Q: The chemistry of this site pulls two ways: greasy side chains, several of them aromatic, lie among lysines and arginines. A binder has to cover the first without mishandling the second. What are the two partners?

A: The target is a restriction endonuclease from Candidatus Woesearchaeota archaeon, possibly one domain of it: MLKKRNPEEFYRNSLRGFNAKVLLEHLFKEAGYETYPFGYESLFSRITTGIYREGEQTDTLKRIRSMPDLLVIDNKKKRVNLVEAKFTGFTNTESLIQSKSKIDRYYKYWNDSIIVVIVPTKEYVYAQYISKLDIPKQHYYKSGIKGEIYYFNLEKEFVPIYKIFPEITKEEIKRVRHIIDRIKPEVLRDK
The starting binder is a 64-residue minibinder that meets it with two helices: MTREEIIKEIEKLELEIGDLVGEYVEYERDNDEEKTDERHNEIVKKAKEIEKLAEELREIEAQL

Modelled complex:
Amino acid sequence: MLKKRNPEEFYRNSLRGFNAKVLLEHLFKEAGYETYPFGYESLFSRITTGIYREGEQTDTLKRIRSMPDLLVIDNKKKRVNLVEAKFTGFTNTESLIQSKSKIDRYYKYWNDSIIVVIVPTKEYVYAQYISKLDIPKQHYYKSGIKGEIYYFNLEKEFVPIYKIFPEITKEEIKRVRHIIDRIKPEVLRDK
Amino acid sequence: MTREEIIKEIEKLELEIGDLVGEYVEYERDNDEEKTDERHNEIVKKAKEIEKLAEELREIEAQL
Repeated sequence: MLKKRNPEEFYRNSLRGFNAKVLLEHLFKEAGYETYPFGYESLFSRITTGIYREGEQTDTLKRIRSMPDLLVIDNKKKRVNLVEAKFTGFTNTESLIQSKSKIDRYYKYWNDSIIVVIVPTKEYVYAQYISKLDIPKQHYYKSGIKGEIYYFNLEKEFVPIYKIFPEITKEEIKRVRHIIDRIKPEVLRDK
Repeated sequence: MTREEIIKEIEKLELEIGDLVGEYVEYERDNDEEKTDERHNEIVKKAKEIEKLAEELREIEAQL
């Protein structure tokens, strides 16, 4: 066991170029889950056979383009989950703002997946099944820049991650929260 | 395998895993341990195939 990195050092290095997927992947691995990358776009910048034309988009193509980030496996308990990783840029708020069209595609094509949100406040890591967010009844808003969006209240509509993934303990979250707190110093600028 | 063939095979496997996860969720809800175990095992098998294909793709891309 020559070069086991301590968990804090790994999280710090992952957060220099912050990637919610990388941080979450490591958090699952430290808890004893196996993780596999899932969305092929994150593995390959583009499909080399070309960009599918907009007029030729099939349900299969739409499903491919909306794949969750991670496949998470608990081999001991024989549990499997598809997970989408999000990081909210809103410091000190328990809200998640997401594109309506993106969430609708997750609901339609990947209904059994879980959204995991990293946020530097309170519980730090929240999770919820897309199917439990009641997407067909969700109110949406129009944003001039972002188009149509959903606004989720993390305290009301999500749960702390340990309620879904109990091997990710409160103690593990405590050990990494100072790293999560440092992700958004730029967000705190009032410029 | 060509780069394009590898990418298409990975996509196919990921779609199959998605279908298997849907089945897993339904059988887990019904407490059908045998069928959930079968889905779990098949998902793991396909995930490992994807890892192998991803390694092959990385080797091809390293050659330009």

Q: How is "better" judged?

A: By computation alone. The structures are modelled, and each change in binding reflects how a structure prediction model rates that variant's interface; nothing is measured. In the starting model, Ile10 and Leu57 of the binder cover target Phe44, Asp19 forms a salt bridge with target Arg63, and His40 hydrogen-bonds to target Asn75.

Q: Take lysine 48 to asparagine with leucine 57 to isoleucine, both in helix 2. Lys48 only grazes target Tyr36, while Leu57 packs against Phe44. Hypothetically, would the pair make this binder worse at binding the target or better?

A: Much worse, by prediction. The model no longer places the binder with confidence, so there are no new contacts to read. Isoleucine is as greasy as leucine, and the old contacts don't explain so large a drop. Neither replacement can be blamed alone.

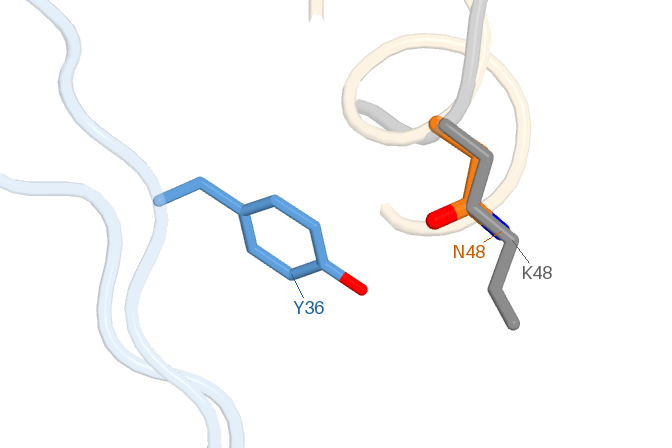
Lysine 48 to asparagine, laid onto the earlier design's pose, with the old side chain gray, the new one orange and target Tyr36 blue. Each close-up shows one of several predicted models, with close polar atoms joined by dashes; a bond that most other predictions lack is treated as absent in the text.

Q: Next is alanine 47 to lysine, in helix 2, where the small alanine rests against target Tyr36. Is this variant a stronger or weaker binder than the current lead, still the starting design?

A: Weaker, the model predicts, and again without a trustworthy pose. A likely reason is size and charge: lysine is long and positive where a small, neutral side chain sits against the target.

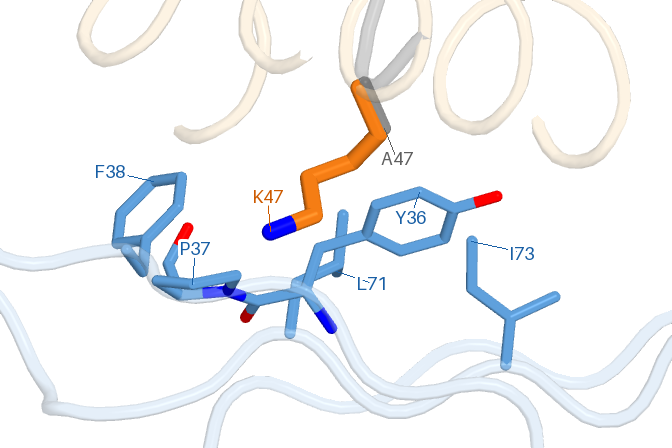
Alanine 47 to lysine, laid onto the earlier design's pose near target Tyr36, Phe38 and Leu71.

Q: Now two helix 1 replacements: arginine 3 to lysine and leucine 15 to glutamine. Arg3 has no steady contact; Leu15 packs on target Arg63, Ile64 and Met67. Statement: the pair would impair recognition of the target. True?

A: True; recognition is predicted to be much impaired, and the binding pose becomes uncertain. Glutamine is polar where leucine offers a greasy surface to Ile64 and Met67, which may matter, but the two replacements are not separated.

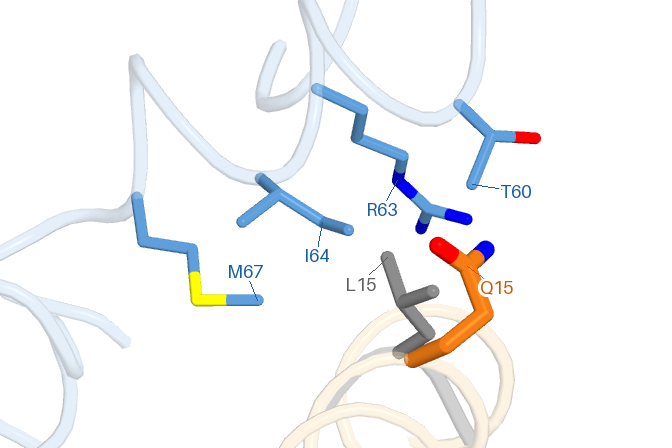
Leucine 15 to glutamine, laid onto the earlier design's pose near target Arg63, Ile64 and Met67.

Q: The next design joins glutamate 14 to proline and tyrosine 24 to threonine, both in helix 1. Glu14 packs on target Phe38 and Met67. Tyr24 packs on Val80 and hydrogen-bonds to the backbone of Lys78. Does the pair improve complementarity at the interface with the target?

A: Yes, predicted binding improves, and this design becomes the current lead. Pro14 keeps both of its neighbors, while Thr24 touches nothing steadily. Elsewhere, the binder's Glu28 gains a salt bridge with target Arg79, and Leu15 trades Met67 for Trp110. The new pairing of opposite charges may help, but this design alone can't say which replacement matters.

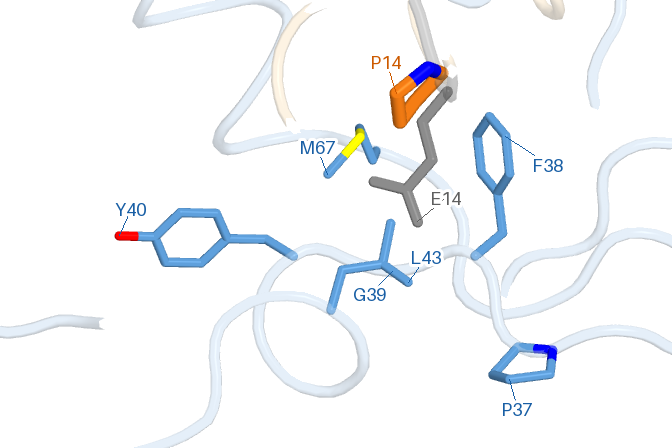
Glutamate 14 to proline, near target Phe38 and Met67.

Q: Then threonine 24 goes back to tyrosine, with Pro14 kept. Thr24 has no steady contact to lose. Hypothetically, would that make this binder worse at binding the target or better?

A: Worse, by prediction, even though Tyr24 regains its hydrogen bond to the Lys78 backbone and packs on Arg79 and Val80. Glu28 no longer packs on Arg79, and Leu15 loses Trp110. Perhaps the bulky tyrosine costs more nearby than it earns. With Pro14 in place, threonine is the better choice here.

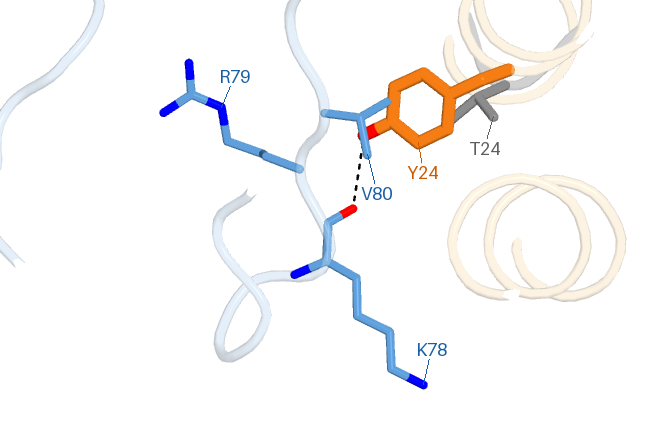
Threonine 24 to tyrosine, near target Lys78, Arg79 and Val80.

Q: Consider isoleucine 17 to tryptophan in helix 1 together with glutamate 51 to aspartate in helix 2. Ile17 packs on target Phe38 and Leu71; Glu51 packs on Tyr36. Is this variant a stronger or weaker binder than the current lead?

A: Much weaker, as modelled, with no dependable placement. Tryptophan is far bulkier than isoleucine, and aspartate is shorter than glutamate. Either mismatch could contribute, and the pair leaves the question open.

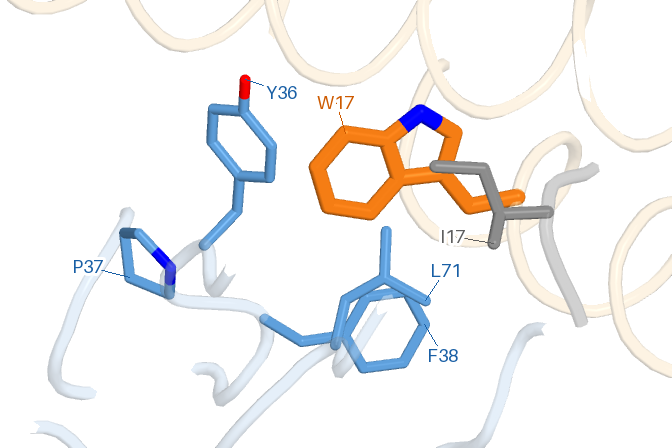
Isoleucine 17 to tryptophan, laid onto the earlier design's pose near target Phe38 and Leu71.

Q: Glycine 22 to tyrosine comes next, in helix 1, where the glycine makes only marginal contact with target Asp112. Statement: this replacement would impair recognition of the target. True?

A: True; recognition is predicted to be impaired. Tyr22 has no firmer hold on Asp112 than glycine does, and the one gain is Glu11 packing on target Ile51. The contacts don't explain the loss; they show only that the added bulk buys little.

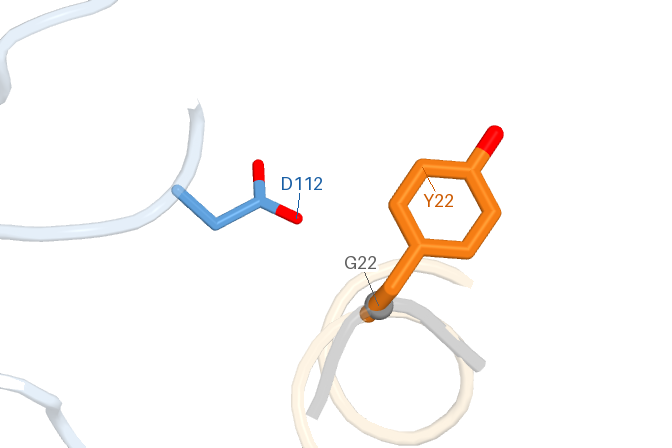
Glycine 22 to tyrosine, near target Asp112.

Q: Now leucine 15 to arginine in helix 1, plus glutamate 61 to lysine in helix 2. In the current lead, Leu15 packs on target Arg63, Ile64 and Trp110, and Glu61 on Ile47. Does the pair improve complementarity at the interface with the target?

A: No, predicted binding worsens. Arg15 keeps only Arg63, a residue of like charge, and gives up Ile64 and Trp110. Lys61 stays on Ile47 and adds a hydrogen bond to the Arg46 backbone. The lost greasy contact at position 15 is a plausible cause, though not an isolated one.

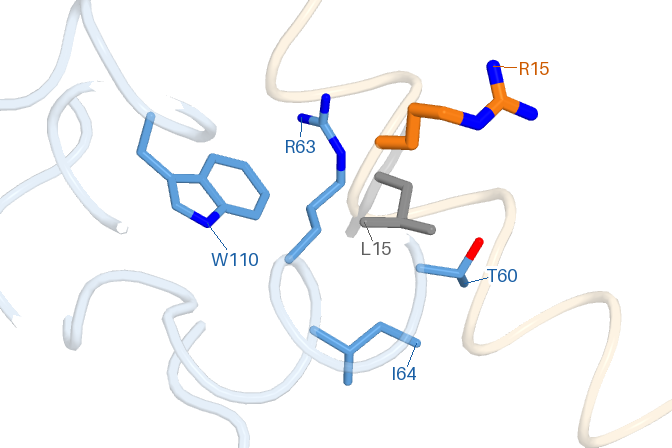
Leucine 15 to arginine, near target Arg63, Ile64 and Trp110.

Q: Glutamate 11 to arginine, also in helix 1, is a single replacement. Glu11 packs on target Phe44 and Ile64 and hydrogen-bonds to Tyr52. Hypothetically, would it make this binder worse at binding the target or better?

A: Worse, the model predicts. Arg11 still packs on Ile64 but loses both Phe44 and the hydrogen bond to Tyr52. Those losses probably account for the decline.

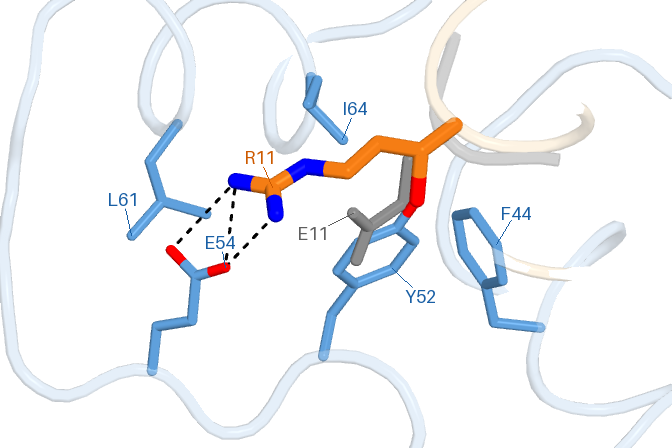
Glutamate 11 to arginine, near target Phe44, Tyr52 and Ile64.

Q: In helix 2, histidine 40 to phenylalanine. In the current lead, His40 packs only on target Lys78. Is this variant a stronger or weaker binder than the current lead?

A: Much stronger, by prediction, so it takes over as the current lead. Phe40 spreads over Ile73, Lys78, Arg79 and Val80, although Ala47 loses Tyr36. The likely reason is that a larger, greasier ring covers Ile73 and Val80 and also lies well against the long chains of the lysine and arginine.

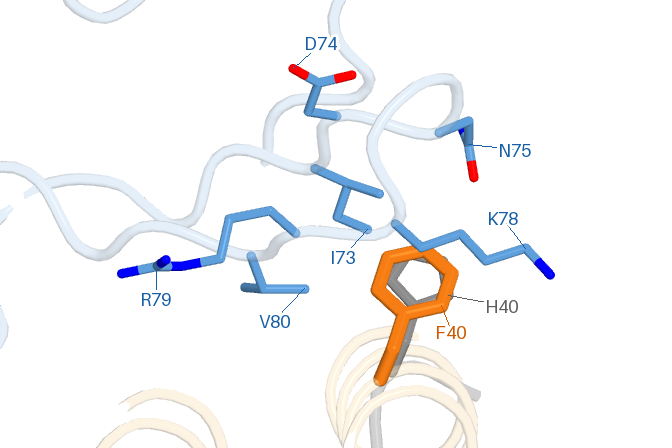
Histidine 40 to phenylalanine, near target Ile73, Lys78, Arg79 and Val80.

Q: With Phe40 present, threonine 24 to tyrosine can be asked again. Thr24 still has no steady contact. Statement: the replacement would impair recognition of the target. True?

A: True; recognition is again predicted to be impaired. Tyr24 hydrogen-bonds to the Lys78 backbone and packs on Val80, and Ala47 and Lys48 both gain Tyr36. But Glu28 loses its salt bridge with Arg79, and Ile17 loses Leu71. The broken charge pair may outweigh the gains.

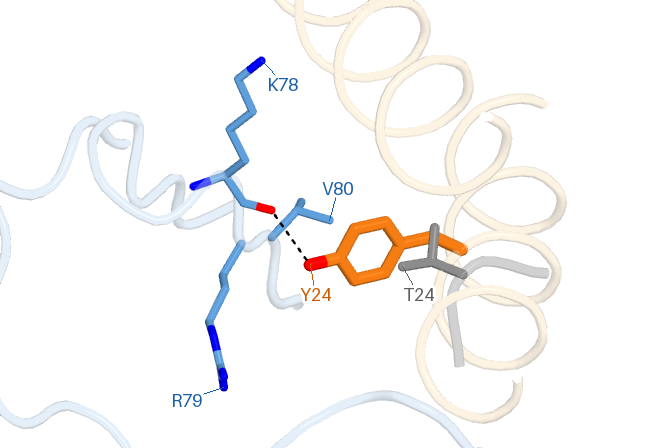
Threonine 24 to tyrosine, with Phe40 present, near target Lys78, Arg79 and Val80.

Q: What about phenylalanine 40 to tyrosine, which adds a hydroxyl to the ring that packs on Ile73, Lys78, Arg79 and Val80? Does it improve complementarity at the interface with the target?

A: No, predicted binding is about unchanged, and Phe40 stays. Tyr40 keeps all four neighbors and adds a hydrogen bond to Asn75, while the binder's Asp37 loses its salt bridge with Lys78. Those two changes may roughly cancel.

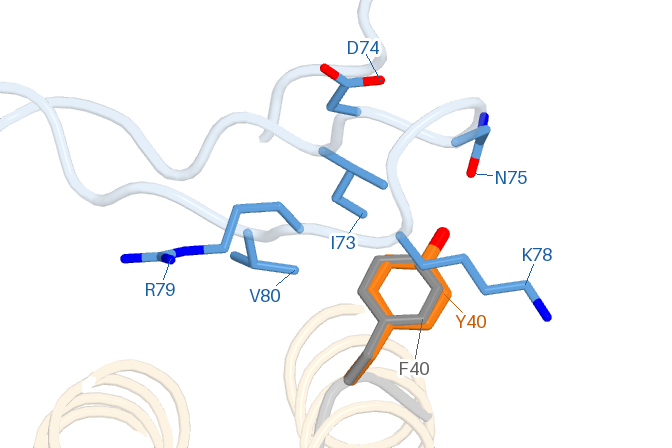
Phenylalanine 40 to tyrosine, near target Ile73, Asn75, Lys78 and Val80.

Q: Two more in helix 2: isoleucine 43 to tyrosine and alanine 47 to isoleucine. Ile43 packs on target Val80, and Ala47 on Leu71. Hypothetically, would the pair make this binder worse at binding the target or better?

A: Much worse, as modelled, and the pose can't be trusted. Both new side chains are larger, so crowding is a reasonable suspicion, but the two are not tested apart.

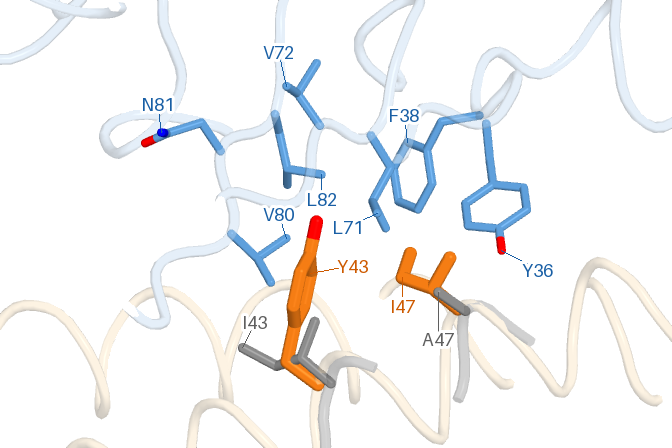
Isoleucine 43 to tyrosine and alanine 47 to isoleucine, laid onto the earlier design's pose near target Leu71 and Val80.

Q: Isoleucine 17 to leucine is paired with glutamate 51 to isoleucine. Ile17 packs on target Phe38 and Leu71, Glu51 on Tyr36. Is this variant a stronger or weaker binder than the current lead?

A: Much weaker, by prediction, although both new residues keep those contacts. The losses lie elsewhere: Ile7 leaves Ile47, and Ile50 leaves Leu43. Why such mild-looking swaps have this effect is unclear, as is which one is responsible.

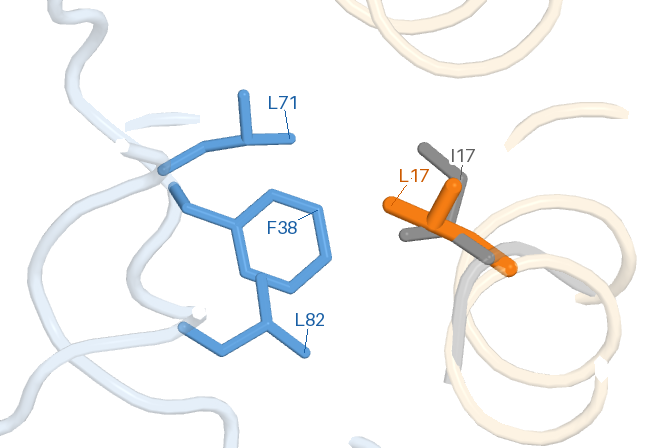
Isoleucine 17 to leucine, near target Phe38 and Leu71.

Q: Back to helix 1 for proline 14 to alanine. Pro14 packs on target Phe38 and Met67. Statement: this replacement would impair recognition of the target. True?

A: Not true; recognition is predicted to improve, and this design becomes the current lead. Ala14 keeps Phe38 but loses Met67. Leu57 gains Phe44 and Glu61 a hydrogen bond to Ser45, while Ile7, Leu15 and Asp37 each lose a contact. That mixed tally doesn't settle the cause; alanine does generally suit the middle of a helix better than proline.

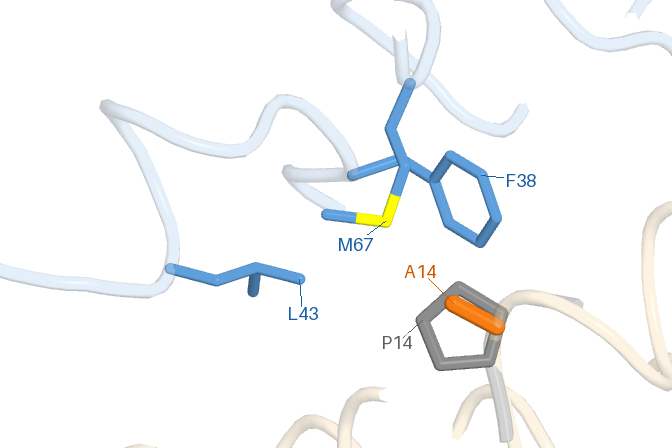
Proline 14 to alanine, near target Phe38 and Met67.

Q: And isoleucine 10 to lysine, in helix 1, where the isoleucine packs on target Phe44? Does it improve complementarity at the interface with the target?

A: No, predicted binding worsens. Lys10 packs on Leu43 and Phe44 and hydrogen-bonds to the Leu43 backbone, and Glu11 gains one to Tyr52, yet Leu57 loses Phe44. A charged side chain probably suits this greasy spot less well.

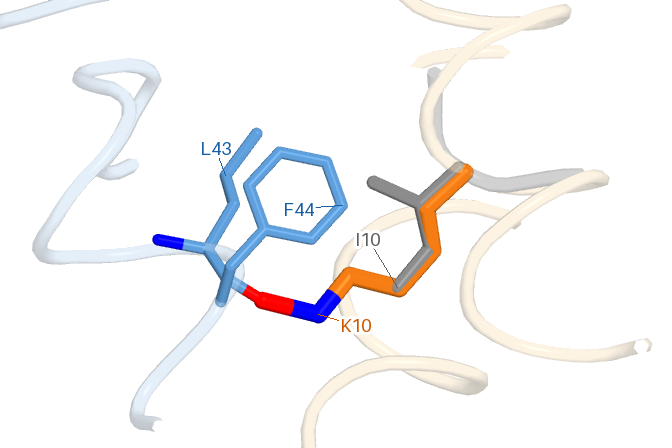
Isoleucine 10 to lysine, near target Leu43 and Phe44.

Q: Which design stands as the overall best?

A: The one carrying alanine 14, threonine 24 and phenylalanine 40, predicted to be a much stronger binder than the start: MTREEIIKEIEKLALEIGDLVGETVEYERDNDEEKTDERFNEIVKKAKEIEKLAEELREIEAQL

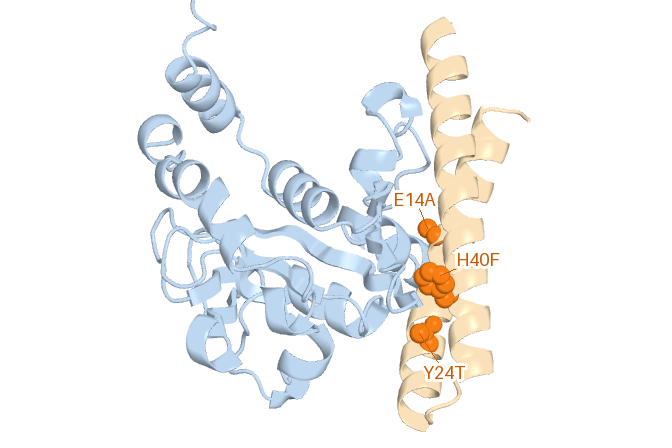
The whole final complex, target pale blue and binder pale orange, with the side chains that differ from the start as orange spheres.

Q: So what does this target want from a binder?

A: The predictions favor a flat aromatic at position 40, over Ile73, Lys78, Arg79 and Val80; phenylalanine and tyrosine rate about equally, both far above histidine. They favor greasy isoleucine at 10 against Phe44, and glutamate rather than arginine at 11. Position 24 does better with threonine than with tyrosine, in both settings tried, so an extra hydrogen bond is no guarantee of a gain. At 14, alanine beats proline, but neither is compared with glutamate on its own.

Small residues look best left small: tyrosine at 22 and lysine at 47 both hurt. Leucine at 15 also seems worth keeping, since both polar replacements accompany losses, though always with a partner. Ile17 and Glu51 change only together, and Ile43, Lys48 and Leu57 only in pairs, so caution there is sensible but unproven. Asp19 and Glu28, paired with Arg63 and Arg79 in the final model, are reasonable to keep, though neither is tested directly. What to avoid, then, is added positive charge near Phe44 and Arg63, and bulk where the helices sit close to the target. Whether any of these designs really binds remains unknown.